# Mutating a minibinder against a Bacteroidota F5/8 type C domain-containing protein

The surface covered by this 81-residue minibinder was a patch of strands and loops on an F5/8 type C domain-containing protein from Bacteroidota, with hydrophobic and charged side chains close together.

Target sequence: MNVTKYFPAVLLLFLLPFGFSGCKSSDPLAGTGDHYACNGTNPFWKLDISTEKISFELLSGEKEIYPYKAPVTSDNRKLFVTSREVDDGKSWLKISIEESSCFNSVAGKKFPFKVEVDKDGELFYGCGE

Starting binder: MSKLKIKKTKEGKGYMLTITNLENGKKGWLYYWFDEKKKVYKVNIALLVGSMFEFPKKIKSKTEKEAVDKALKFVEKFLNQ

All structures and effects on binding were computed, and none was measured. Each round mutated the template, meaning the best design so far. Residues belong to the binder unless labelled as the target's.

## 1. Ala46Tyr/Phe55His

Ala46 lay against target Phe44 and Leu59, while Phe55 touched both of these plus target Trp45, Lys46 and Glu57. The pair was flagged for a large predicted affinity loss. No reliable binding pose emerged, and this round alone could not separate the mutations.

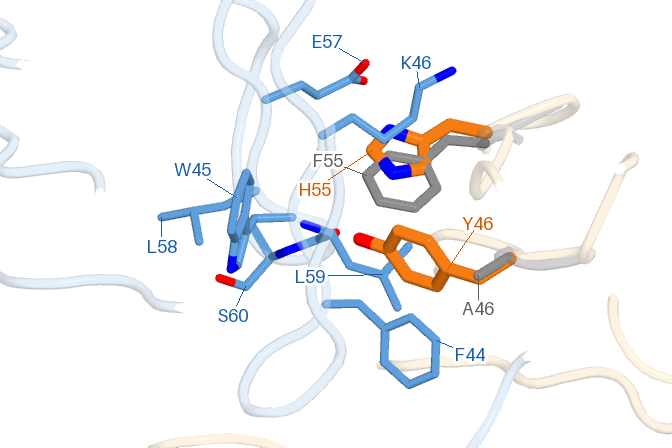
Ala46Tyr/Phe55His overlaid on the template's pose near target Phe44, Trp45 and Leu59, with old side chains gray, new ones orange and target residues blue. Here and below, any dashes link polar atoms that lie close in one sampled model; the text counts only contacts that most of the models share.

## 2. Trp29Leu

Trp29 rested on target Phe44 and Val106. Trp29Leu probably impaired binding severely, according to the prediction. Leucine reached only Phe44, and Phe55 lost contact with that target residue, suggesting that the broad indole had supported the surrounding packing.

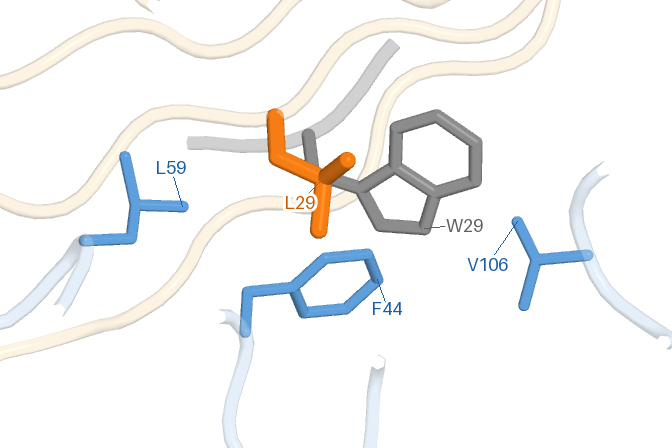
Trp29Leu beside target Phe44, Leu59 and Val106.

## 3. Met52His/Phe53Tyr

Met52 touched target Ala37, Cys38 and Phe111. Phe53 covered target Asn39, Thr41, Phe44 and Val106, with a backbone hydrogen bond to target Lys46. The mutations rendered the modelled binder far less sticky. His52 and Tyr53 hydrogen-bonded to target Glu129 and the target Ala107 backbone, respectively, perhaps a poor exchange for the lost methionine packing and Lys46 bond.

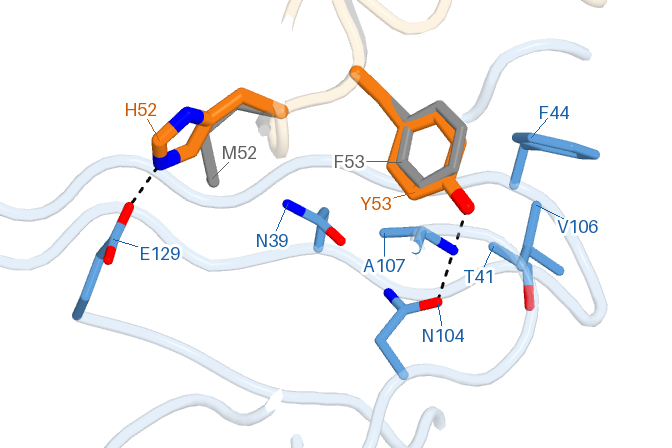
Met52His/Phe53Tyr near target Phe44, Ala107 and Glu129.

## 4. Leu48Arg

Leu48 leaned on target Ala107. What Leu48Arg did was reduce predicted binding. Arginine kept the contact and added a hydrogen bond to that alanine's backbone, but may have paid for bringing an unpaired charge into a nonpolar spot.

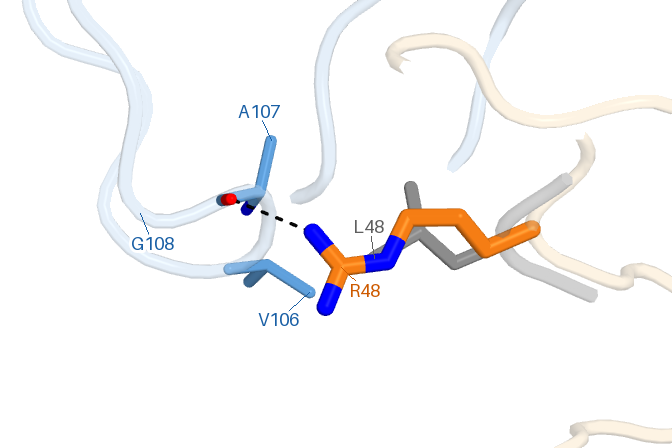
Leu48Arg next to target Val106, Ala107 and Gly108.

## 5. Lys58Tyr

Lys58 formed a salt bridge with target Glu57. The Lys58Tyr variant was predicted to perform far worse than the template. Tyrosine hydrogen-bonded to target Glu62 instead, apparently a weak substitute for a positive charge on this acidic edge.

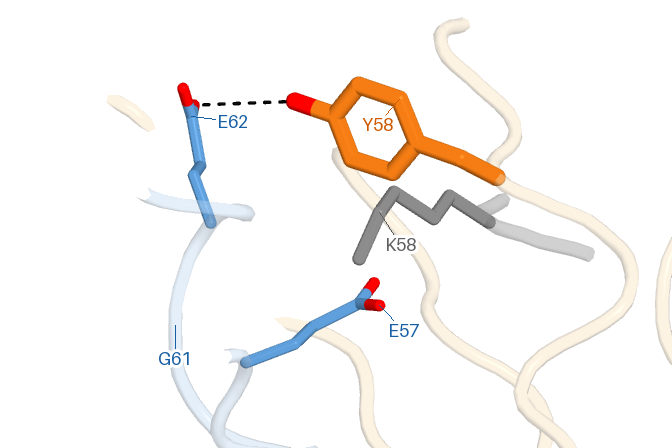
Lys58Tyr with target Glu57, Gly61 and Glu62.

## 6. Met52Leu

Met52 spanned target Ala37, Cys38 and Phe111. Met52Leu registered as a likely no-op for predicted affinity, and the template stayed. Leucine retained only Phe111, so hydrophobic contact with that ring may have been sufficient.

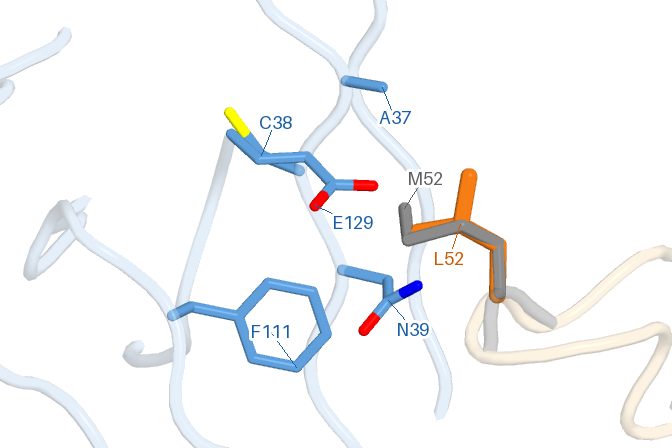
Met52Leu near target Ala37, Cys38 and Phe111.

## 7. Phe53His/Phe55Trp

The two phenylalanines shared target Phe44, with Phe53 extending toward target Val106 and Phe55 toward target Leu59. The mutations were expected to impair binding badly. His53 hydrogen-bonded to target Asn39 and Trp55 added target Leu58, but both the backbone bond and Glu54's salt bridge to target Lys46 disappeared. Either mutation could have disturbed this stretch.

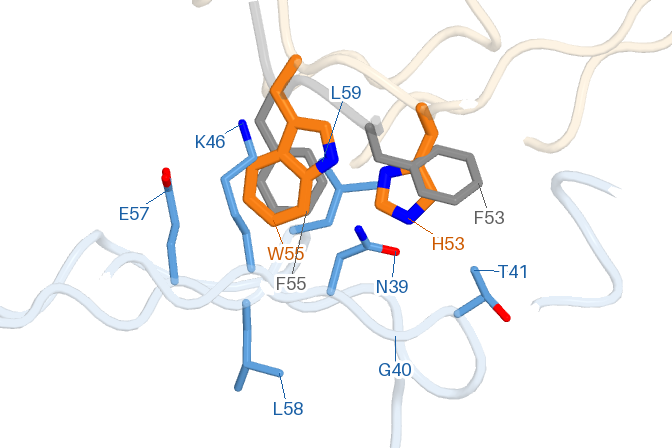
Phe53His/Phe55Trp near target Asn39, Lys46 and Leu58.

## 8. Trp29Tyr/Phe53Ser

Trp29 and Phe53 both contacted target Phe44 and Val106. This pair left the binder much less sticky in the model. Tyr29 kept both partners, but Ser53 only grazed the target and the pose moved. Serine may have been too small to seat the strand, although its effect was not isolated.

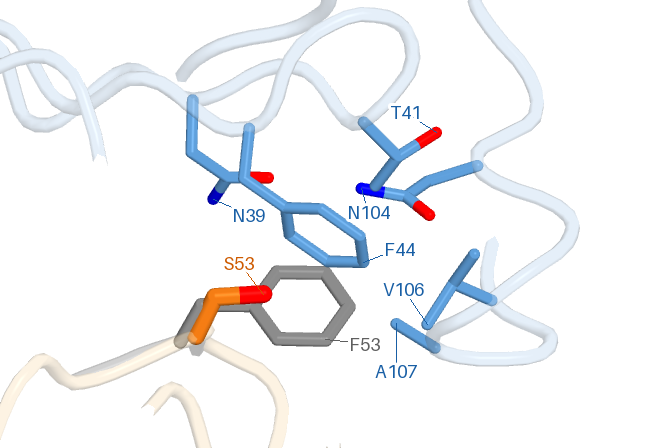
Phe53Ser near target Asn39, Phe44 and Val106.

## 9. Met16Ala/Ile45Pro

Met16 packed against target Leu59, which Ile45 merely brushed. The pair basically left predicted binding as it was and was not kept. Ala16 had no lasting target contact, and Pro45 remained marginal. New contacts, including Trp33 with target Ser60, may have compensated.

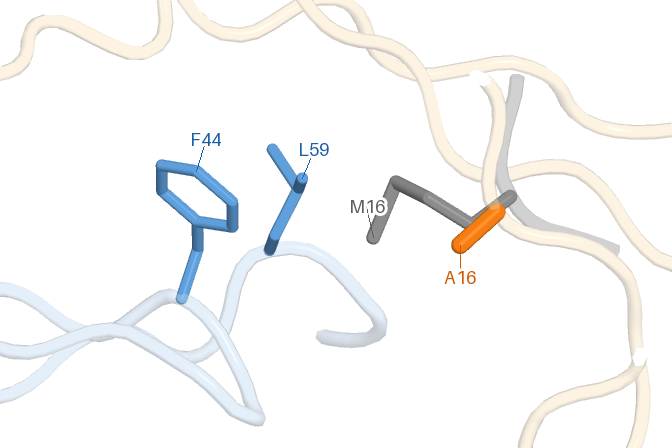
Met16Ala beside target Phe44 and Leu59.

## 10. Lys26Arg/Ser51Gly

Lys26 had no consistent target contact, whereas Ser51 hydrogen-bonded to target Lys109. The variant outperformed the template in the prediction, and both mutations were carried forward. Arg26 still made no consistent contact, and Gly51 only skimmed target Ala107, Lys109 and Phe111. Glycine might have relaxed the loop, but the contacts did not explain the gain.

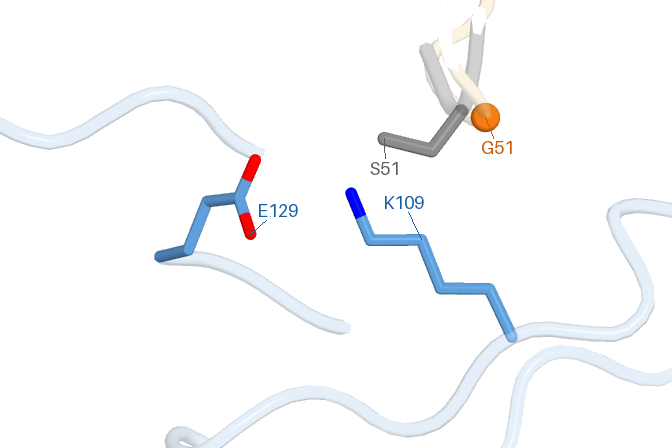
Ser51Gly near target Lys109 and Glu129.

## 11. Trp29Ile

Trp29 still bridged target Phe44 and Val106. Trp29Ile drew a flag for a steep loss of predicted affinity. Like leucine, isoleucine missed Val106, while Met16 let go of target Leu59 and Ala46 of target Phe44. These aliphatic side chains seemed too small to replace the indole.

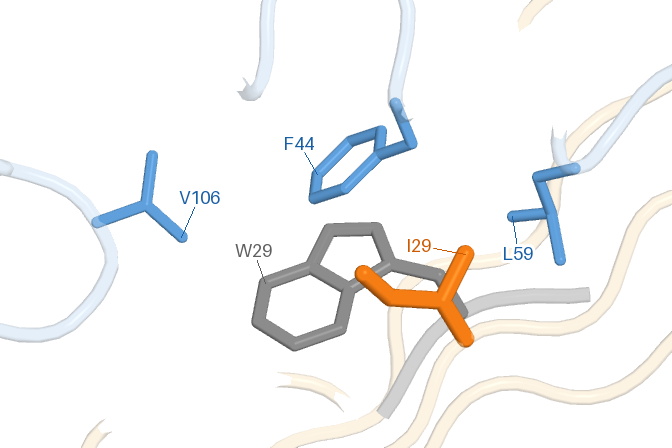
Trp29Ile beside target Phe44, Leu59 and Val106.

## 12. Thr9Lys/Met52Pro

Thr9 made no regular target contact, and Met52 now touched target Ala37 and Phe111. The pair probably weakened binding greatly, by the model's estimate. Lys9 found no partner. Pro52 kept methionine's contacts and added target Asn39 and Glu129, but Lys13 lost its hydrogen bond to the target Ser60 backbone. Proline may have distorted the strand, though it was not tested alone.

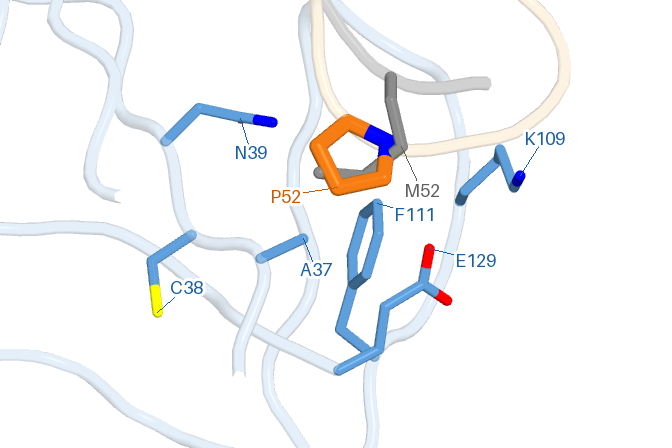
Thr9Lys's partner mutation, Met52Pro, near target Ala37, Asn39, Phe111 and Glu129.

## 13. Tyr31Gln/Phe53Gln

Tyr31 lay on target Leu59 and Ser60, and Phe53 stretched from target Asn39 and Phe44 to Val106 and Ala107. The glutamines made the modelled binder about as sticky as before and were not adopted. Gln31 kept tyrosine's partners. Gln53 packed less widely but hydrogen-bonded to the backbone of target Gly40 and Trp45, possibly offsetting the loss.

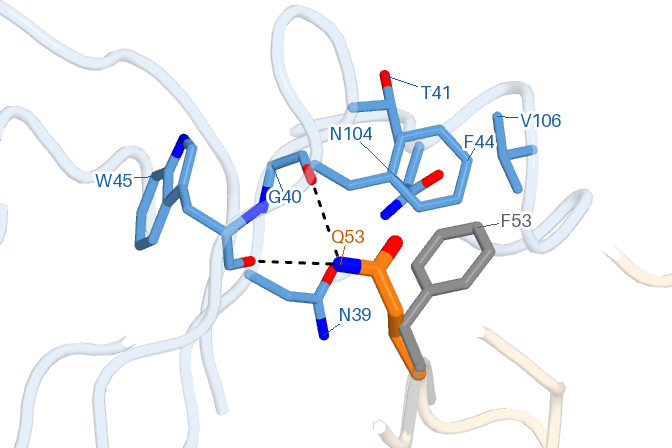
Phe53Gln among target Asn39, Gly40, Phe44 and Trp45.

## 14. Asn44Arg/Phe55Met

Asn44 hydrogen-bonded to the backbone of target Leu59 and Gly61, and Phe55 sat among target Phe44, Trp45, Lys46, Glu57 and Leu59. What this pair did was sharply reduce computed binding. Met55 kept the same neighbours. Arg44 formed a salt bridge to target Glu57, while Lys58 switched to target Glu62. Competition for Glu57 or loss of the aromatic ring could have been responsible.

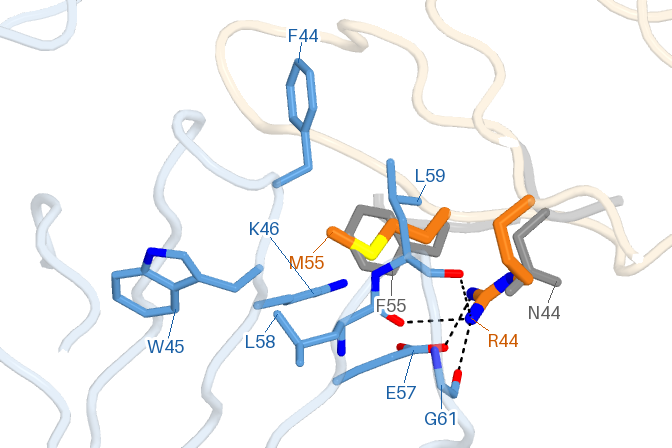
Asn44Arg/Phe55Met near target Phe44, Glu57, Leu59 and Gly61.

## 15. Ala46Tyr

Ala46 was tucked against target Phe44 and Leu59. The Ala46Tyr variant was predicted to fare far worse than the template. As in round 1, no dependable pose was found. Tyrosine alone was enough for this, presumably because its ring had no room.

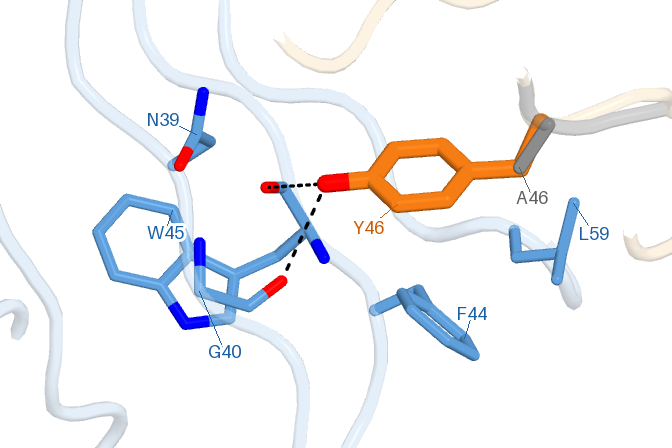
Ala46Tyr near target Phe44, Trp45 and Leu59.

## 16. Met16Leu/Tyr31Phe

Met16 and Tyr31 both touched target Leu59, and Tyr31 also met target Ser60. The pair was flagged for a predicted affinity gain and joined the template. Leu16 moved onto target Phe44, and Phe31 kept tyrosine's contacts without the hydroxyl. Better nonpolar packing was a plausible cause, but neither mutation could be credited separately.

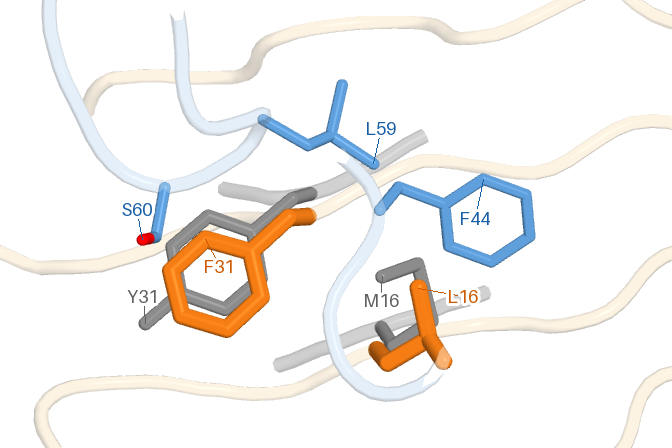
Met16Leu/Tyr31Phe beside target Phe44, Leu59 and Ser60.

## 17. Glu54His

Glu54 made a salt bridge with target Lys46. Glu54His made little difference to expected binding, so glutamate stayed. Histidine hardly reached the lysine, while Lys58 gained a hydrogen bond to the target Gly61 backbone. The salt bridge appeared dispensable in this setting.

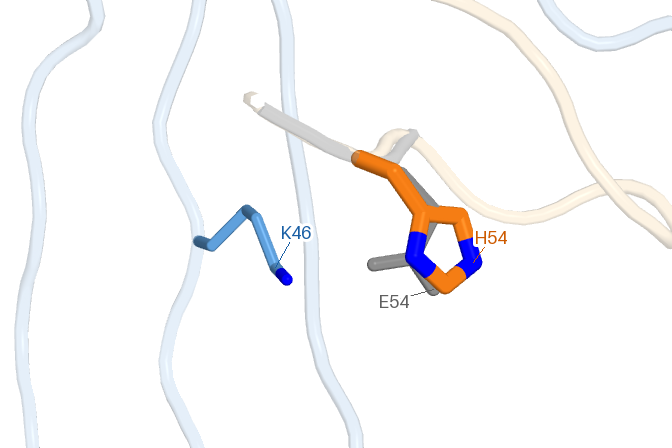
Glu54His opposite target Lys46.

## 18. Phe53Val

Phe53 covered target Asn39, Thr41, Phe44 and Val106, and its backbone bonded to target Lys46. Phe53Val rendered the binder stickier in the prediction and was kept. Valine gave up Thr41 and Val106 but held the Lys46 bond and added a backbone hydrogen bond to Asn39. Ala46 regained target Phe44, and Phe55 reached target Leu58. Valine's compact, strand-favoring shape probably let the backbones pair more closely while retaining packing that serine had lacked.

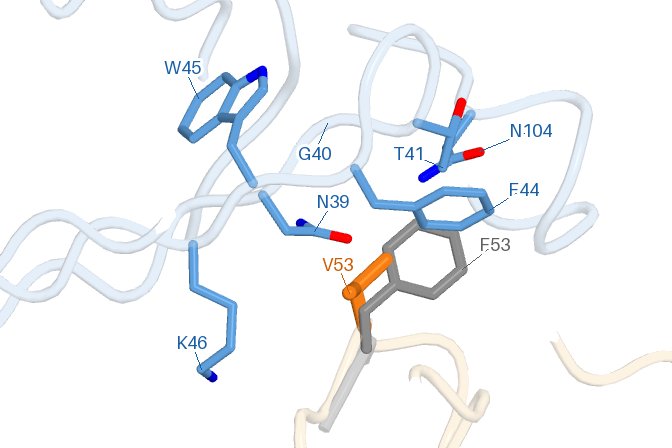
Phe53Val among target Asn39, Phe44 and Lys46.

## The resulting design

The best design carried Met16Leu/Lys26Arg/Tyr31Phe/Ser51Gly/Phe53Val. It was predicted to bind far better than the starting binder, with a confidently modelled interface.

Final binder: MSKLKIKKTKEGKGYLLTITNLENGRKGWLFYWFDEKKKVYKVNIALLVGGMVEFPKKIKSKTEKEAVDKALKFVEKFLNQ

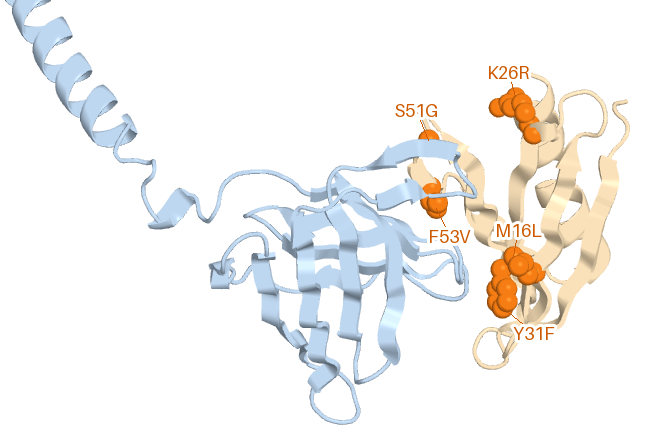
The whole final complex, with the target pale blue, the binder pale orange and side chains that differ from the start as orange spheres.

## What the target wanted

The predictions favored a hydrophobic center over target Phe44, Leu59 and Val106, with a broad tryptophan at binder position 29 and a small alanine at 46. Phe55 also sat there, and every variant replacing it fared badly, though each carried another mutation. Leucine at 16 with phenylalanine at 31 suited this area.

Along the neighbouring strand, the predictions favored valine at 53, with backbone bonds to target Asn39 and Lys46, and methionine or leucine at 52 against target Phe111. Leucine at 48 suited target Ala107. On the polar edge, Lys58 paired with target Glu57 and Asn44 bonded to the target backbone, while position 54 tolerated histidine. Gly51 helped only as part of a pair with Arg26, as far as was tested.

The changes to avoid were tyrosine at 46, leucine or isoleucine at 29, arginine at 48 and tyrosine at 58. New side-chain hydrogen bonds often failed to improve predicted binding, especially when they displaced existing packing or a charge pair.